Scientist: The target is ribulose-phosphate 3-epimerase from Streptococcus.

Target sequence: MSNNKIAPSILAADYANFASELKRIEETSAEYVHIDIMDGQFVPNITFGADVVASMRKHSKLVFDCHLMVVNPERFVDAFAQAGADIMTIHAESTLHIHGALQKLKKLA

Starting minibinder: RDEFARVAQQYDYEVEYEYEYGDTYIYIFRIGEDGDYEEYMVLIMFQNEKGLIIVVERYERVRKQ

Predicted structure:
């Protein structure tokens, strides 16, 4: 019931050193890492994509909470699932076709 | 389900409503107010057969009564 702190975000991490940043998070009591994916269109910043997350996956047992701050996220959900996301968060406001996006997300194998 | 509750607990807001609709779980947080409006975040959550948890965040503004 009682929760620990909000999941640490990798957003402020040194992107040249994800493996060591993830190890630091694992040395805390955190179970989740919040991974912010930004495309420069939904929000005015760009971070990184699924290939980077896949590399991060190799170095961590944490629950990967991938937050897709991108327009039309249905284009990328397969890639992030294959990269090792455990949780995938999208914004309803990011697509004009939320019904179709949800149908696709329910059918991901 | 315990997994959805754990995800919802990562949001540092008070749960206003929660309910289950088939295999979909919904949490509604009151996140603030703006003049005559109350602001809510709605989480719509489900899990596919491979265990992936999907969360859809939706922001709502509702005029106060």
């Amino acid at each position: 019931m009682s929760n620990n702190k909000i999941a640490p975000s990798i957003l402020a991490a040194d992107y040249a050193n994800f493996a060591s940043e993830l190890k630091r998070i694992e040395e805390t009591s955190a179970e989740y890492v919040h991974i912010d994916i930004m495309d420069g269109q939904f929000v005015p910043n760009i971070t990184f994509g699924a290939d980077v997350v896949a590399s991060m996956r190799k170095h961590s047992k944490l629950v990967f909470d991938c937050h897709l701050m991108v327009v039309n996220p249905e284009r990328f959900v397969d890639a992030f699932a294959q990269a090792g996301a455990d949780i995938m968060t999208i914004h309803a406001e990011s697509t004009l076709h939320i019904h179709g996006a949800l149908q696709k997300l329910k059918k991901l194998a | 389900r315990d997994e959805f509750a754990r995800v919802a607990q990562q949001y540092d807001y008070e749960v206003e409503y929660e309910y289950e609709y088939g295999d979909t779980y919904i949490y509604i947080f009151r996140i603030g107010e703006d003049g005559d409006y109350e602001e809510y975040m709605v989480l719509i959550m489900f899990q596919n057969e491979k265990g992936l948890i999907i969360v859809v965040e939706r922001y709502e503004r509702v005029r106060k009564q």

Every structure and binding outcome here is predicted rather than measured.

The first step is Ile53Val+Ile54Leu+Val55Phe. Binder Ile53 and Val55 pair backbones with target Asp86, Met88 and Ile90, while Ile54 touches target Leu105. What happens?

Colleague: Computed binding goes down sharply, and no reliable binding position emerges. Phenylalanine may be too bulky for the paired strands, though its effect isn't isolated.

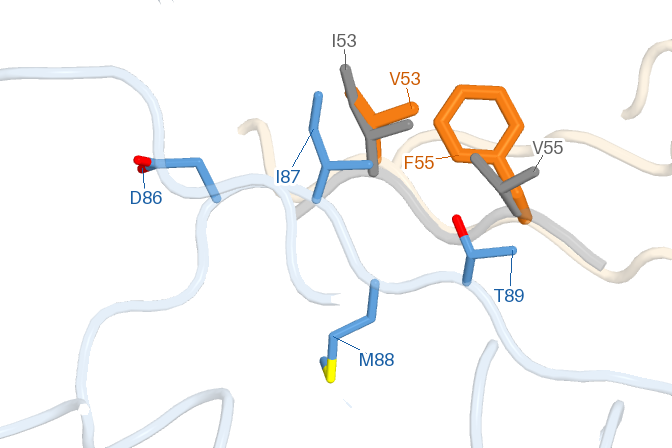
Val55Phe and Ile53Val near target Ile87 and Thr89, with old side chains gray, new ones orange and target residues blue. These views use one predicted model apiece and draw its polar contacts as dashes; a bond that most other predictions lack is treated as absent in the text.

Scientist: Back on the starting design, what about Val7Ile+Asp12Gly+Lys50Asn+Tyr59Asp? The old residues meet target Ile87, Ile6, Ala109 and Glu93, respectively.

Colleague: Computed binding holds about level, so the start remains the current lead. Ile7 keeps its contact, while Gly12 and Asn50 lose theirs. Asp59 retains the backbone hydrogen bond to target Glu93, despite their like charges.

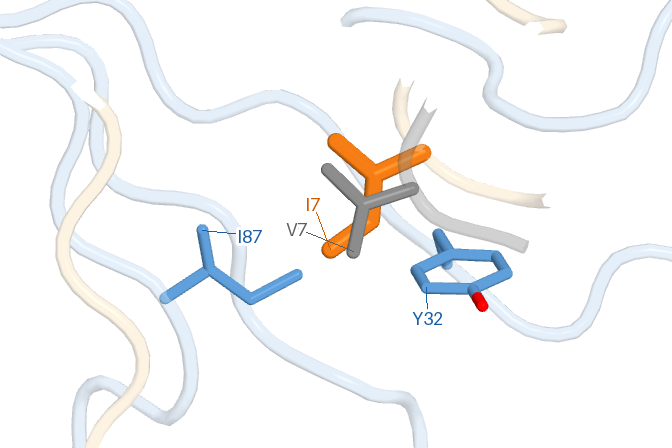
Val7Ile beside target Tyr32 and Ile87.

Scientist: And Gln9Met+Asn48Asp+Arg58Asp? Gln9 has no lasting contact, Asn48 hydrogen-bonds to target Leu108's backbone, and Arg58 rests against target Ala92.

Colleague: That is less likely to bind, by the model. Asp48 loses the hydrogen bond, perhaps because aspartate lacks asparagine's donor group. Binder Tyr59 also loses its bond to target Glu93.

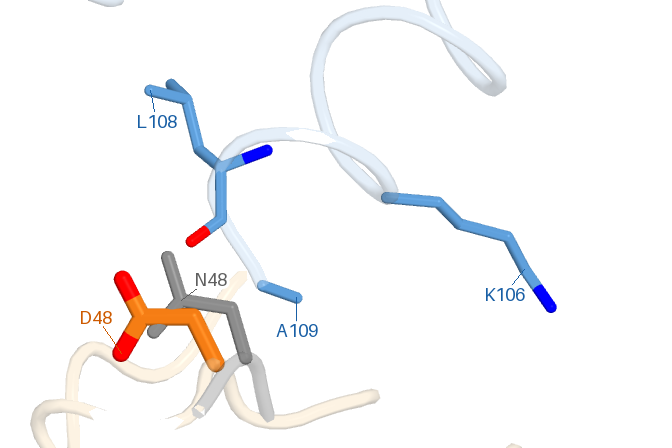
Asn48Asp near target Lys106, Leu108 and Ala109.

Scientist: In Glu14Pro+Ile28Pro+Lys50Asn, only the loop residue Lys50 starts with a steady partner, target Ala109. How does it fare?

Colleague: Computed binding goes up, making this the current lead. Asn50 bonds to target Leu108's backbone, and binder Asn48 gains a bond to target Leu105's. The prolines make no steady contact but may shape the binder, since Asn50 brought no gain in its earlier combination.

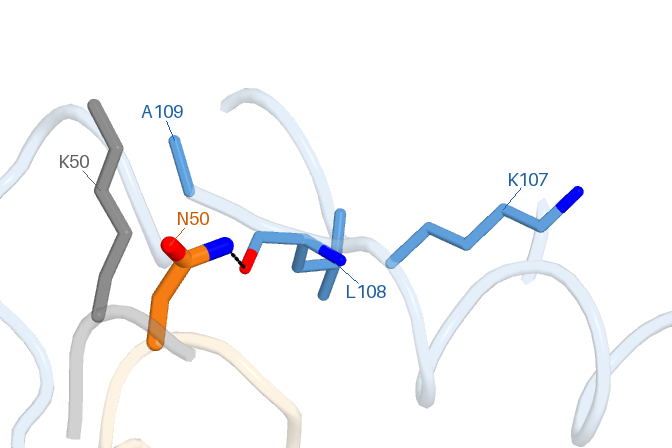
Lys50Asn beside target Lys107, Leu108 and Ala109.

Scientist: Next is Asp2Pro+Val7Ile+Tyr21Asp. Of these, only Val7 in the helix steadily touches the target, at Ile87.

Colleague: By the model, it is more likely to bind, and all three swaps carry forward. Ile7 keeps the same partner and the others still have none, so the contacts don't explain the gain.

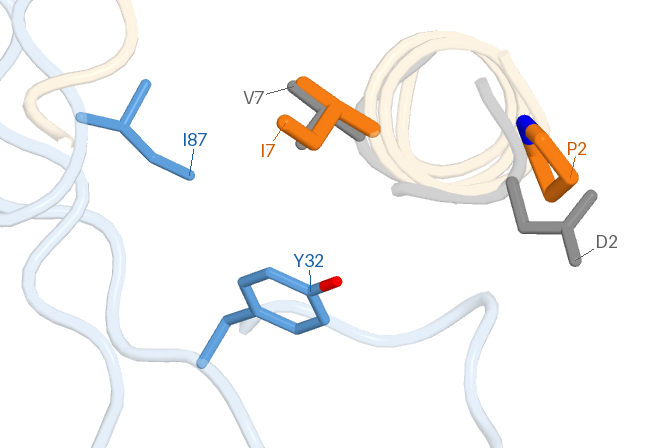
Val7Ile and Asp2Pro with target Tyr32 and Ile87.

Scientist: What of Asn48Asp+Leu52Asn+Ile53Met? Asn48 bonds to target Leu105 and Leu108, Leu52 nestles against target Asp86 through Met88 and Leu108, and Ile53 pairs with the target strand.

Colleague: Computed binding falls steeply, leaving no dependable complex. Losing both a hydrogen-bond donor and a nonpolar anchor may undo this end of the interface.

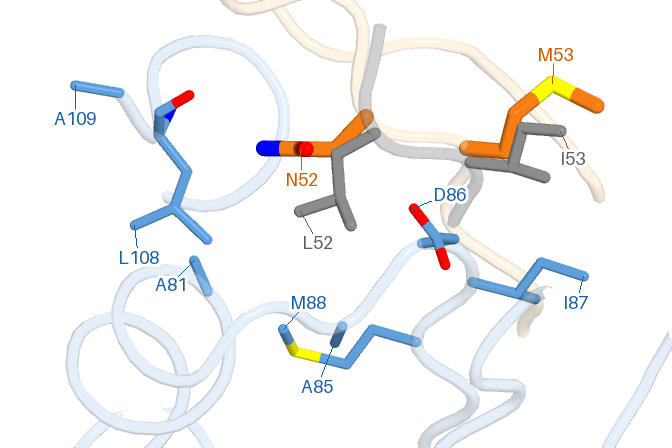
Leu52Asn and Ile53Met, overlaid on the earlier pose, near target Ile87, Met88 and Leu108.

Scientist: And Leu52Lys+Ile54Gln+Val56Ile? Leu52 occupies that same patch, Ile54 meets target Leu105, and Val56 meets target Ile90 and Ala92.

Colleague: The model makes it far less likely to bind. Lys52 only grazes the target, Gln54 keeps its partner, and Ile56 retains just target Ala92. Binder Ile53 loses its backbone bond to target Asp86. Polar side chains probably suit this greasy surface poorly.

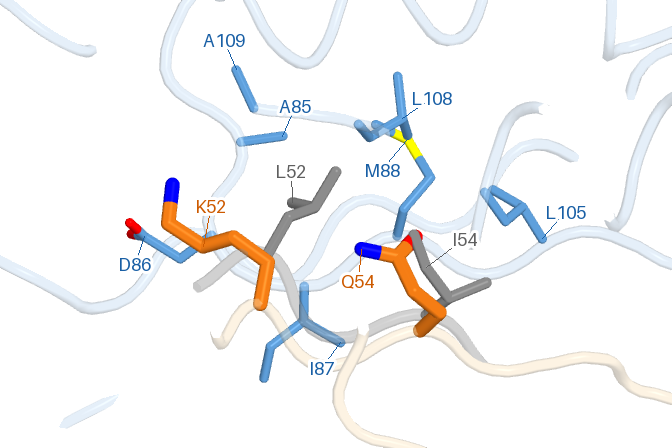
Leu52Lys and Ile54Gln near target Asp86, Met88, Leu105 and Leu108.

Scientist: How about Tyr11Gln+Ile54Leu+Val55Thr? Tyr11 brushes target Thr89, Val55 lies against it, and Ile54 touches target Leu105.

Colleague: There is a large drop in computed binding. Leu54 and Thr55 keep their contacts, but the binder shifts, and its Ile7 and Leu52 leave target Ile87. Side-chain shape and polarity may determine how the strand seats.

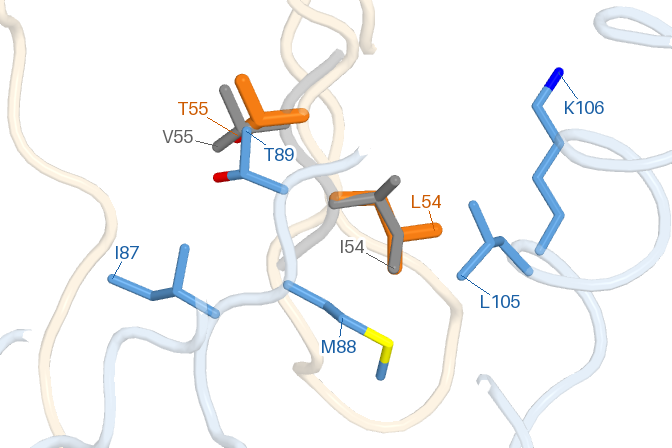
Val55Thr and Ile54Leu near target Ile87, Thr89 and Leu105.

Scientist: Consider Phe46Gln+Ile54Val+Val56Gly+Arg58Glu. Phe46 and Ile54 cover the target helix at Leu102, Leu105 and Lys106, while Val56 and Arg58 share target Ala92.

Colleague: It is much less likely to bind, by the model, which cannot place it reliably. Removing the ring and valine side chain plausibly strips away nonpolar packing, and glycine may loosen the strand.

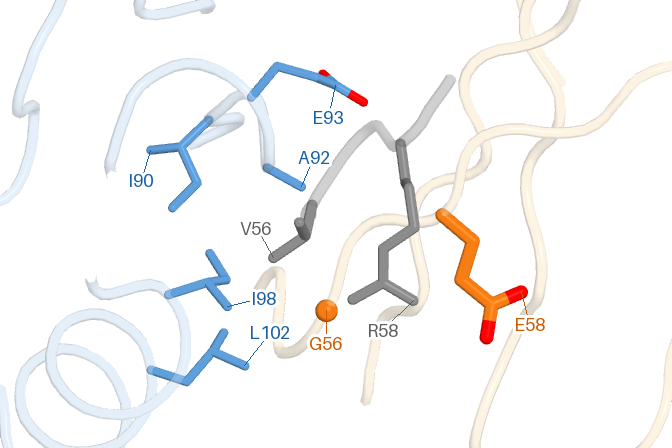
Arg58Glu and Val56Gly, overlaid on the earlier pose, near target Ile90, Ala92 and Glu93.

Scientist: What about Gln10Gly+Ile54Val+Tyr59His? Gln10 lies along target Lys5 through Ala7, bonding to the latter's backbone. Ile54 meets target Leu105, and Tyr59 bonds to target Glu93.

Colleague: Computed binding is essentially unchanged, and the current lead stays. Val54 and His59 preserve their contacts. Gly10 has none, suggesting that glutamine is dispensable there.

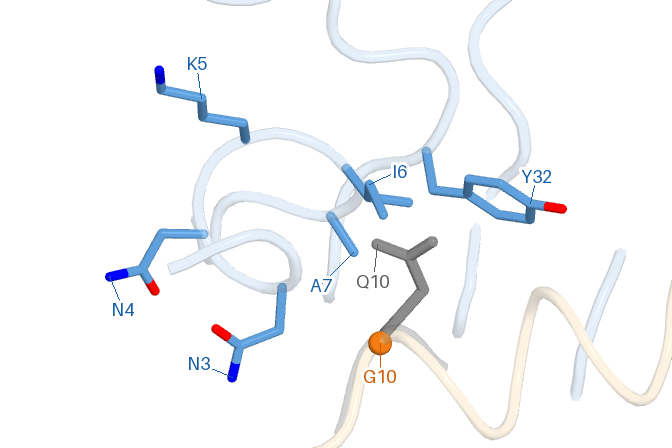
Gln10Gly beside target Lys5, Ile6 and Ala7.

Scientist: And Tyr11Ala+Phe46Tyr+Asn48Ile? Tyr11 grazes target Thr89, Phe46 covers target Leu102 and Lys106, and Asn48 bonds to the target backbone nearby.

Colleague: Computed binding goes down a long way. Ala11 loses contact, and Tyr46 keeps the ring's partners. Ile48 touches target Leu108 and Ala109 but cannot make asparagine's hydrogen bonds, a likely cost.

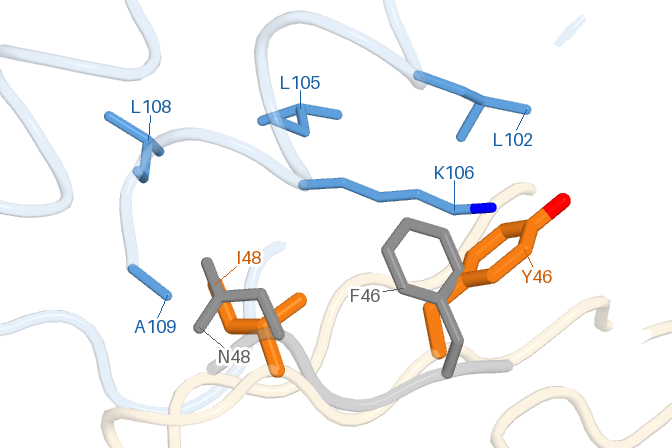
Asn48Ile and Phe46Tyr near target Leu102, Lys106 and Leu108.

Scientist: Next comes Gln10Leu+Asn50Val+Glu57Asn+Tyr59Phe. Gln10 bonds to target Ala7, Asn50 to target Leu108, Glu57 to target Ile90 and Ala92, and Tyr59 to target Glu93.

Colleague: Binding becomes far less likely, by the model. The binder moves, and none of the new residues holds a contact. Asparagine's weak strand preference at 57 and the lost amide at 50 could both contribute.

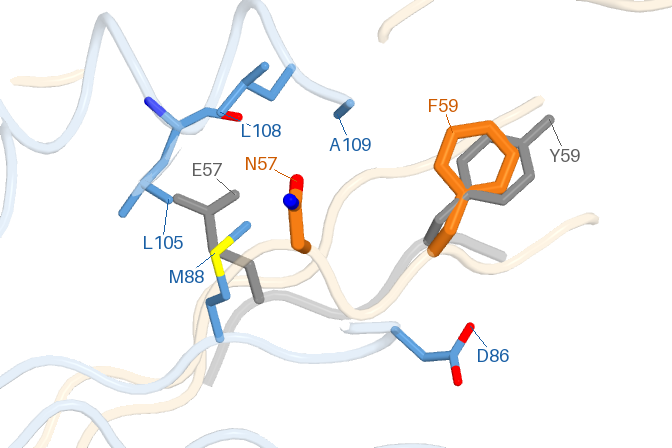
Glu57Asn and Tyr59Phe, with the old binder overlaid on the new pose and target Asp86, Met88 and Leu108 drawn.

Scientist: What does Gln10Asp+Glu57Pro+Arg58Met do? Gln10 meets target Lys5 through Ala7, Glu57 pairs backbones with target Ile90 and Ala92, and Arg58 touches that alanine.

Colleague: It sends computed binding sharply down. Asp10 bonds to target Tyr32 and Met58 keeps its partner. Pro57 touches target Thr89 but loses the pairing, probably because proline has no backbone NH to donate.

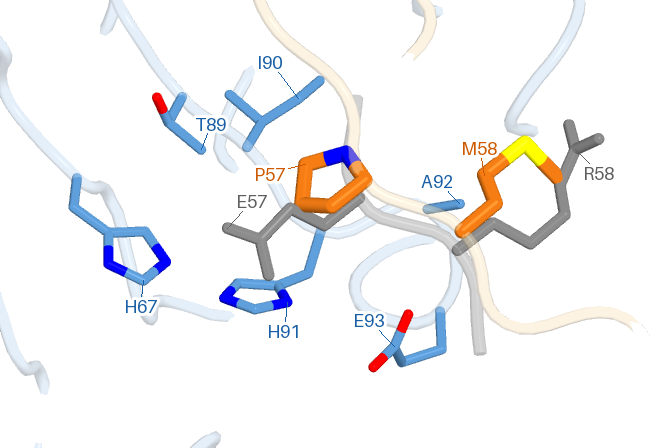
Glu57Pro and Arg58Met near target Thr89, Ile90 and Ala92.

Scientist: And Gln10Glu+Asn48Ser+Val55Leu+Arg58Gln? The old residues' target partners include Ala7, Leu105, Thr89 and Ala92, respectively.

Colleague: This design is much less likely to bind, by the model. Leu55 stays paired, but Glu10 only skims the target, Ser48 bonds to target Leu108 without reaching Leu105, and binder Asn50 loses its bond. Serine may be too short to sustain that network.

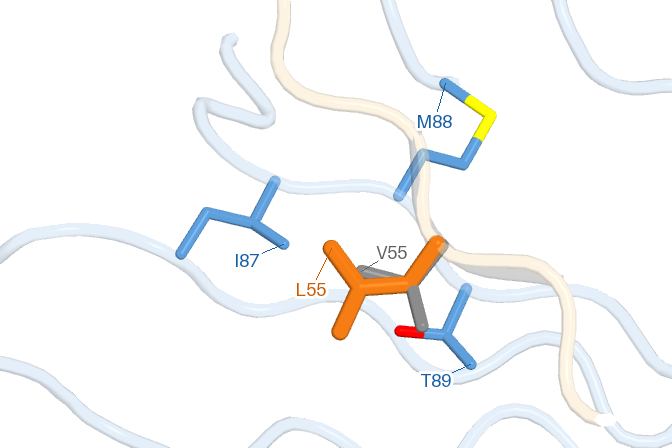
Val55Leu beside target Ile87, Met88 and Thr89.

Scientist: How about Gln10Ser+Glu57Val+Arg58Lys+Tyr59Arg? Gln10 meets target Lys5 through Ala7, and the others run along target Ile90 through Glu93.

Colleague: Computed binding rises, and this becomes the current lead. Ser10 touches target Ile6, Val57 and Lys58 keep their contacts, and Arg59 adds packing against target Glu93. Binder Arg6, Ile7 and Asn50 gain target Ile6, Tyr32 and Lys107, respectively. Valine's strand preference and positive charge near the target glutamate may both help.

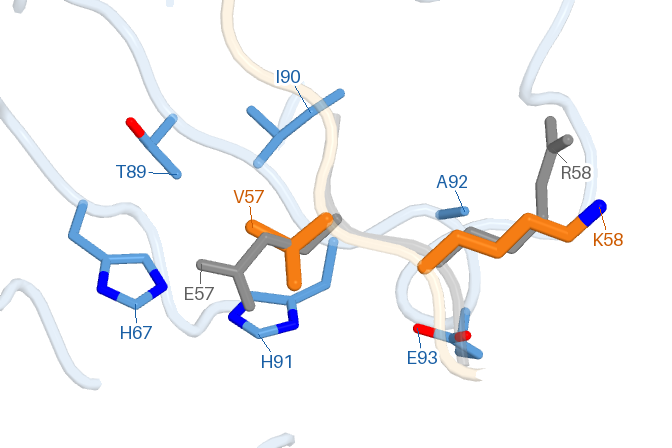
Glu57Val and Arg58Lys near target His91, Ala92 and Glu93.

Scientist: What about Pro14Glu+Val57Glu+Lys58Arg? Pro14 has no steady partner, Val57 pairs with the target strand and touches its His91, and Lys58 meets target Ala92.

Colleague: Computed binding drops heavily. The contacts are unchanged and don't explain it. Proline and valine may have steadied the binder's own shape.

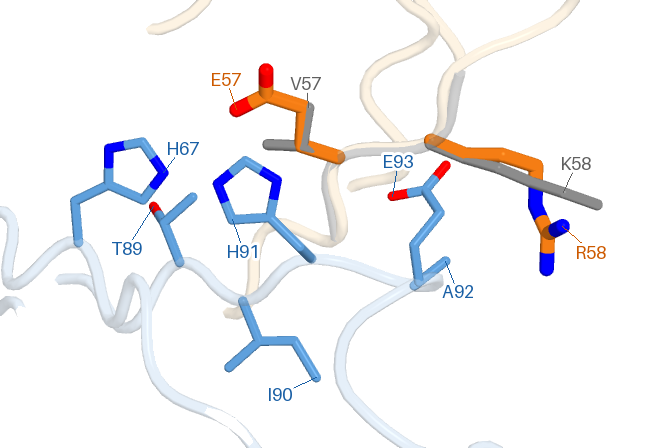
Val57Glu and Lys58Arg near target Ile90, His91 and Ala92.

Scientist: And Ile7Ala+Leu52Ile+Ile53His? All the old residues touch target Ile87, and Ile7 also reaches target Tyr32.

Colleague: By the model, it is far less likely to bind, with no trustworthy placement. Shrinking, reshaping and adding polarity to this nonpolar cluster probably spoils its fit.

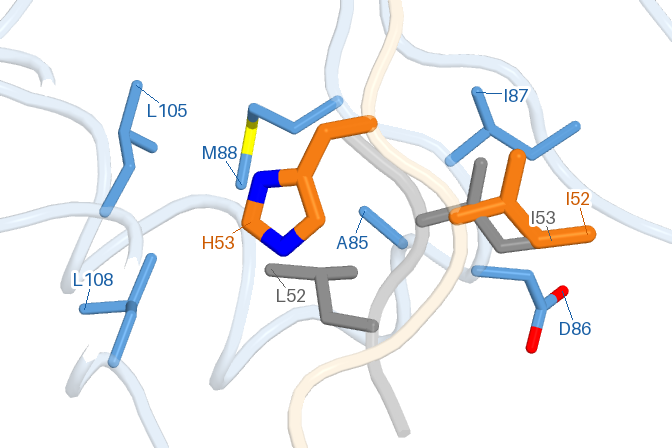
Leu52Ile and Ile53His, overlaid on the earlier pose, near target Asp86, Ile87 and Met88.

Scientist: Which design is best overall?

Colleague: The one combining Glu14Pro+Ile28Pro+Lys50Asn, Asp2Pro+Val7Ile+Tyr21Asp and Gln10Ser+Glu57Val+Arg58Lys+Tyr59Arg. Its computed binding is far above the start's, and its interface is confidently predicted.

Its sequence: RPEFARIAQSYDYPVEYEYEDGDTYIYPFRIGEDGDYEEYMVLIMFQNENGLIIVVVKRERVRKQ

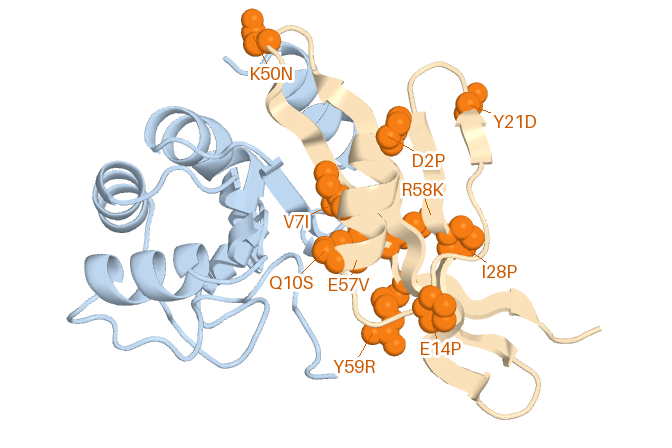
The final complex, with the target pale blue, the binder pale orange and side chains that differ from the start as orange spheres.

Scientist: So what does this target want from a binder?

Colleague: The predictions favor a binder strand whose positions 53, 55 and 57 pair backbones with target Asp86 through Ala92. Branched nonpolar side chains suit that strand: Leu52, Ile53, Ile54, Val55, Val56 and Val57, with valine apparently tolerated at 54. Around it, they favor binder Ile7 against target Tyr32 and Ile87, Phe46 against the target helix, and asparagines at 48 and 50 bonding to the target backbone. Arg59 appears to suit target Glu93, while binder position 10 looks more forgiving.

They disfavor combinations that put polar residues at 52, bulk at 55, or glycine or proline within the pairing strand, as well as those that replace Asn48. Every swap comes bundled with others, so each single-position preference remains an inference.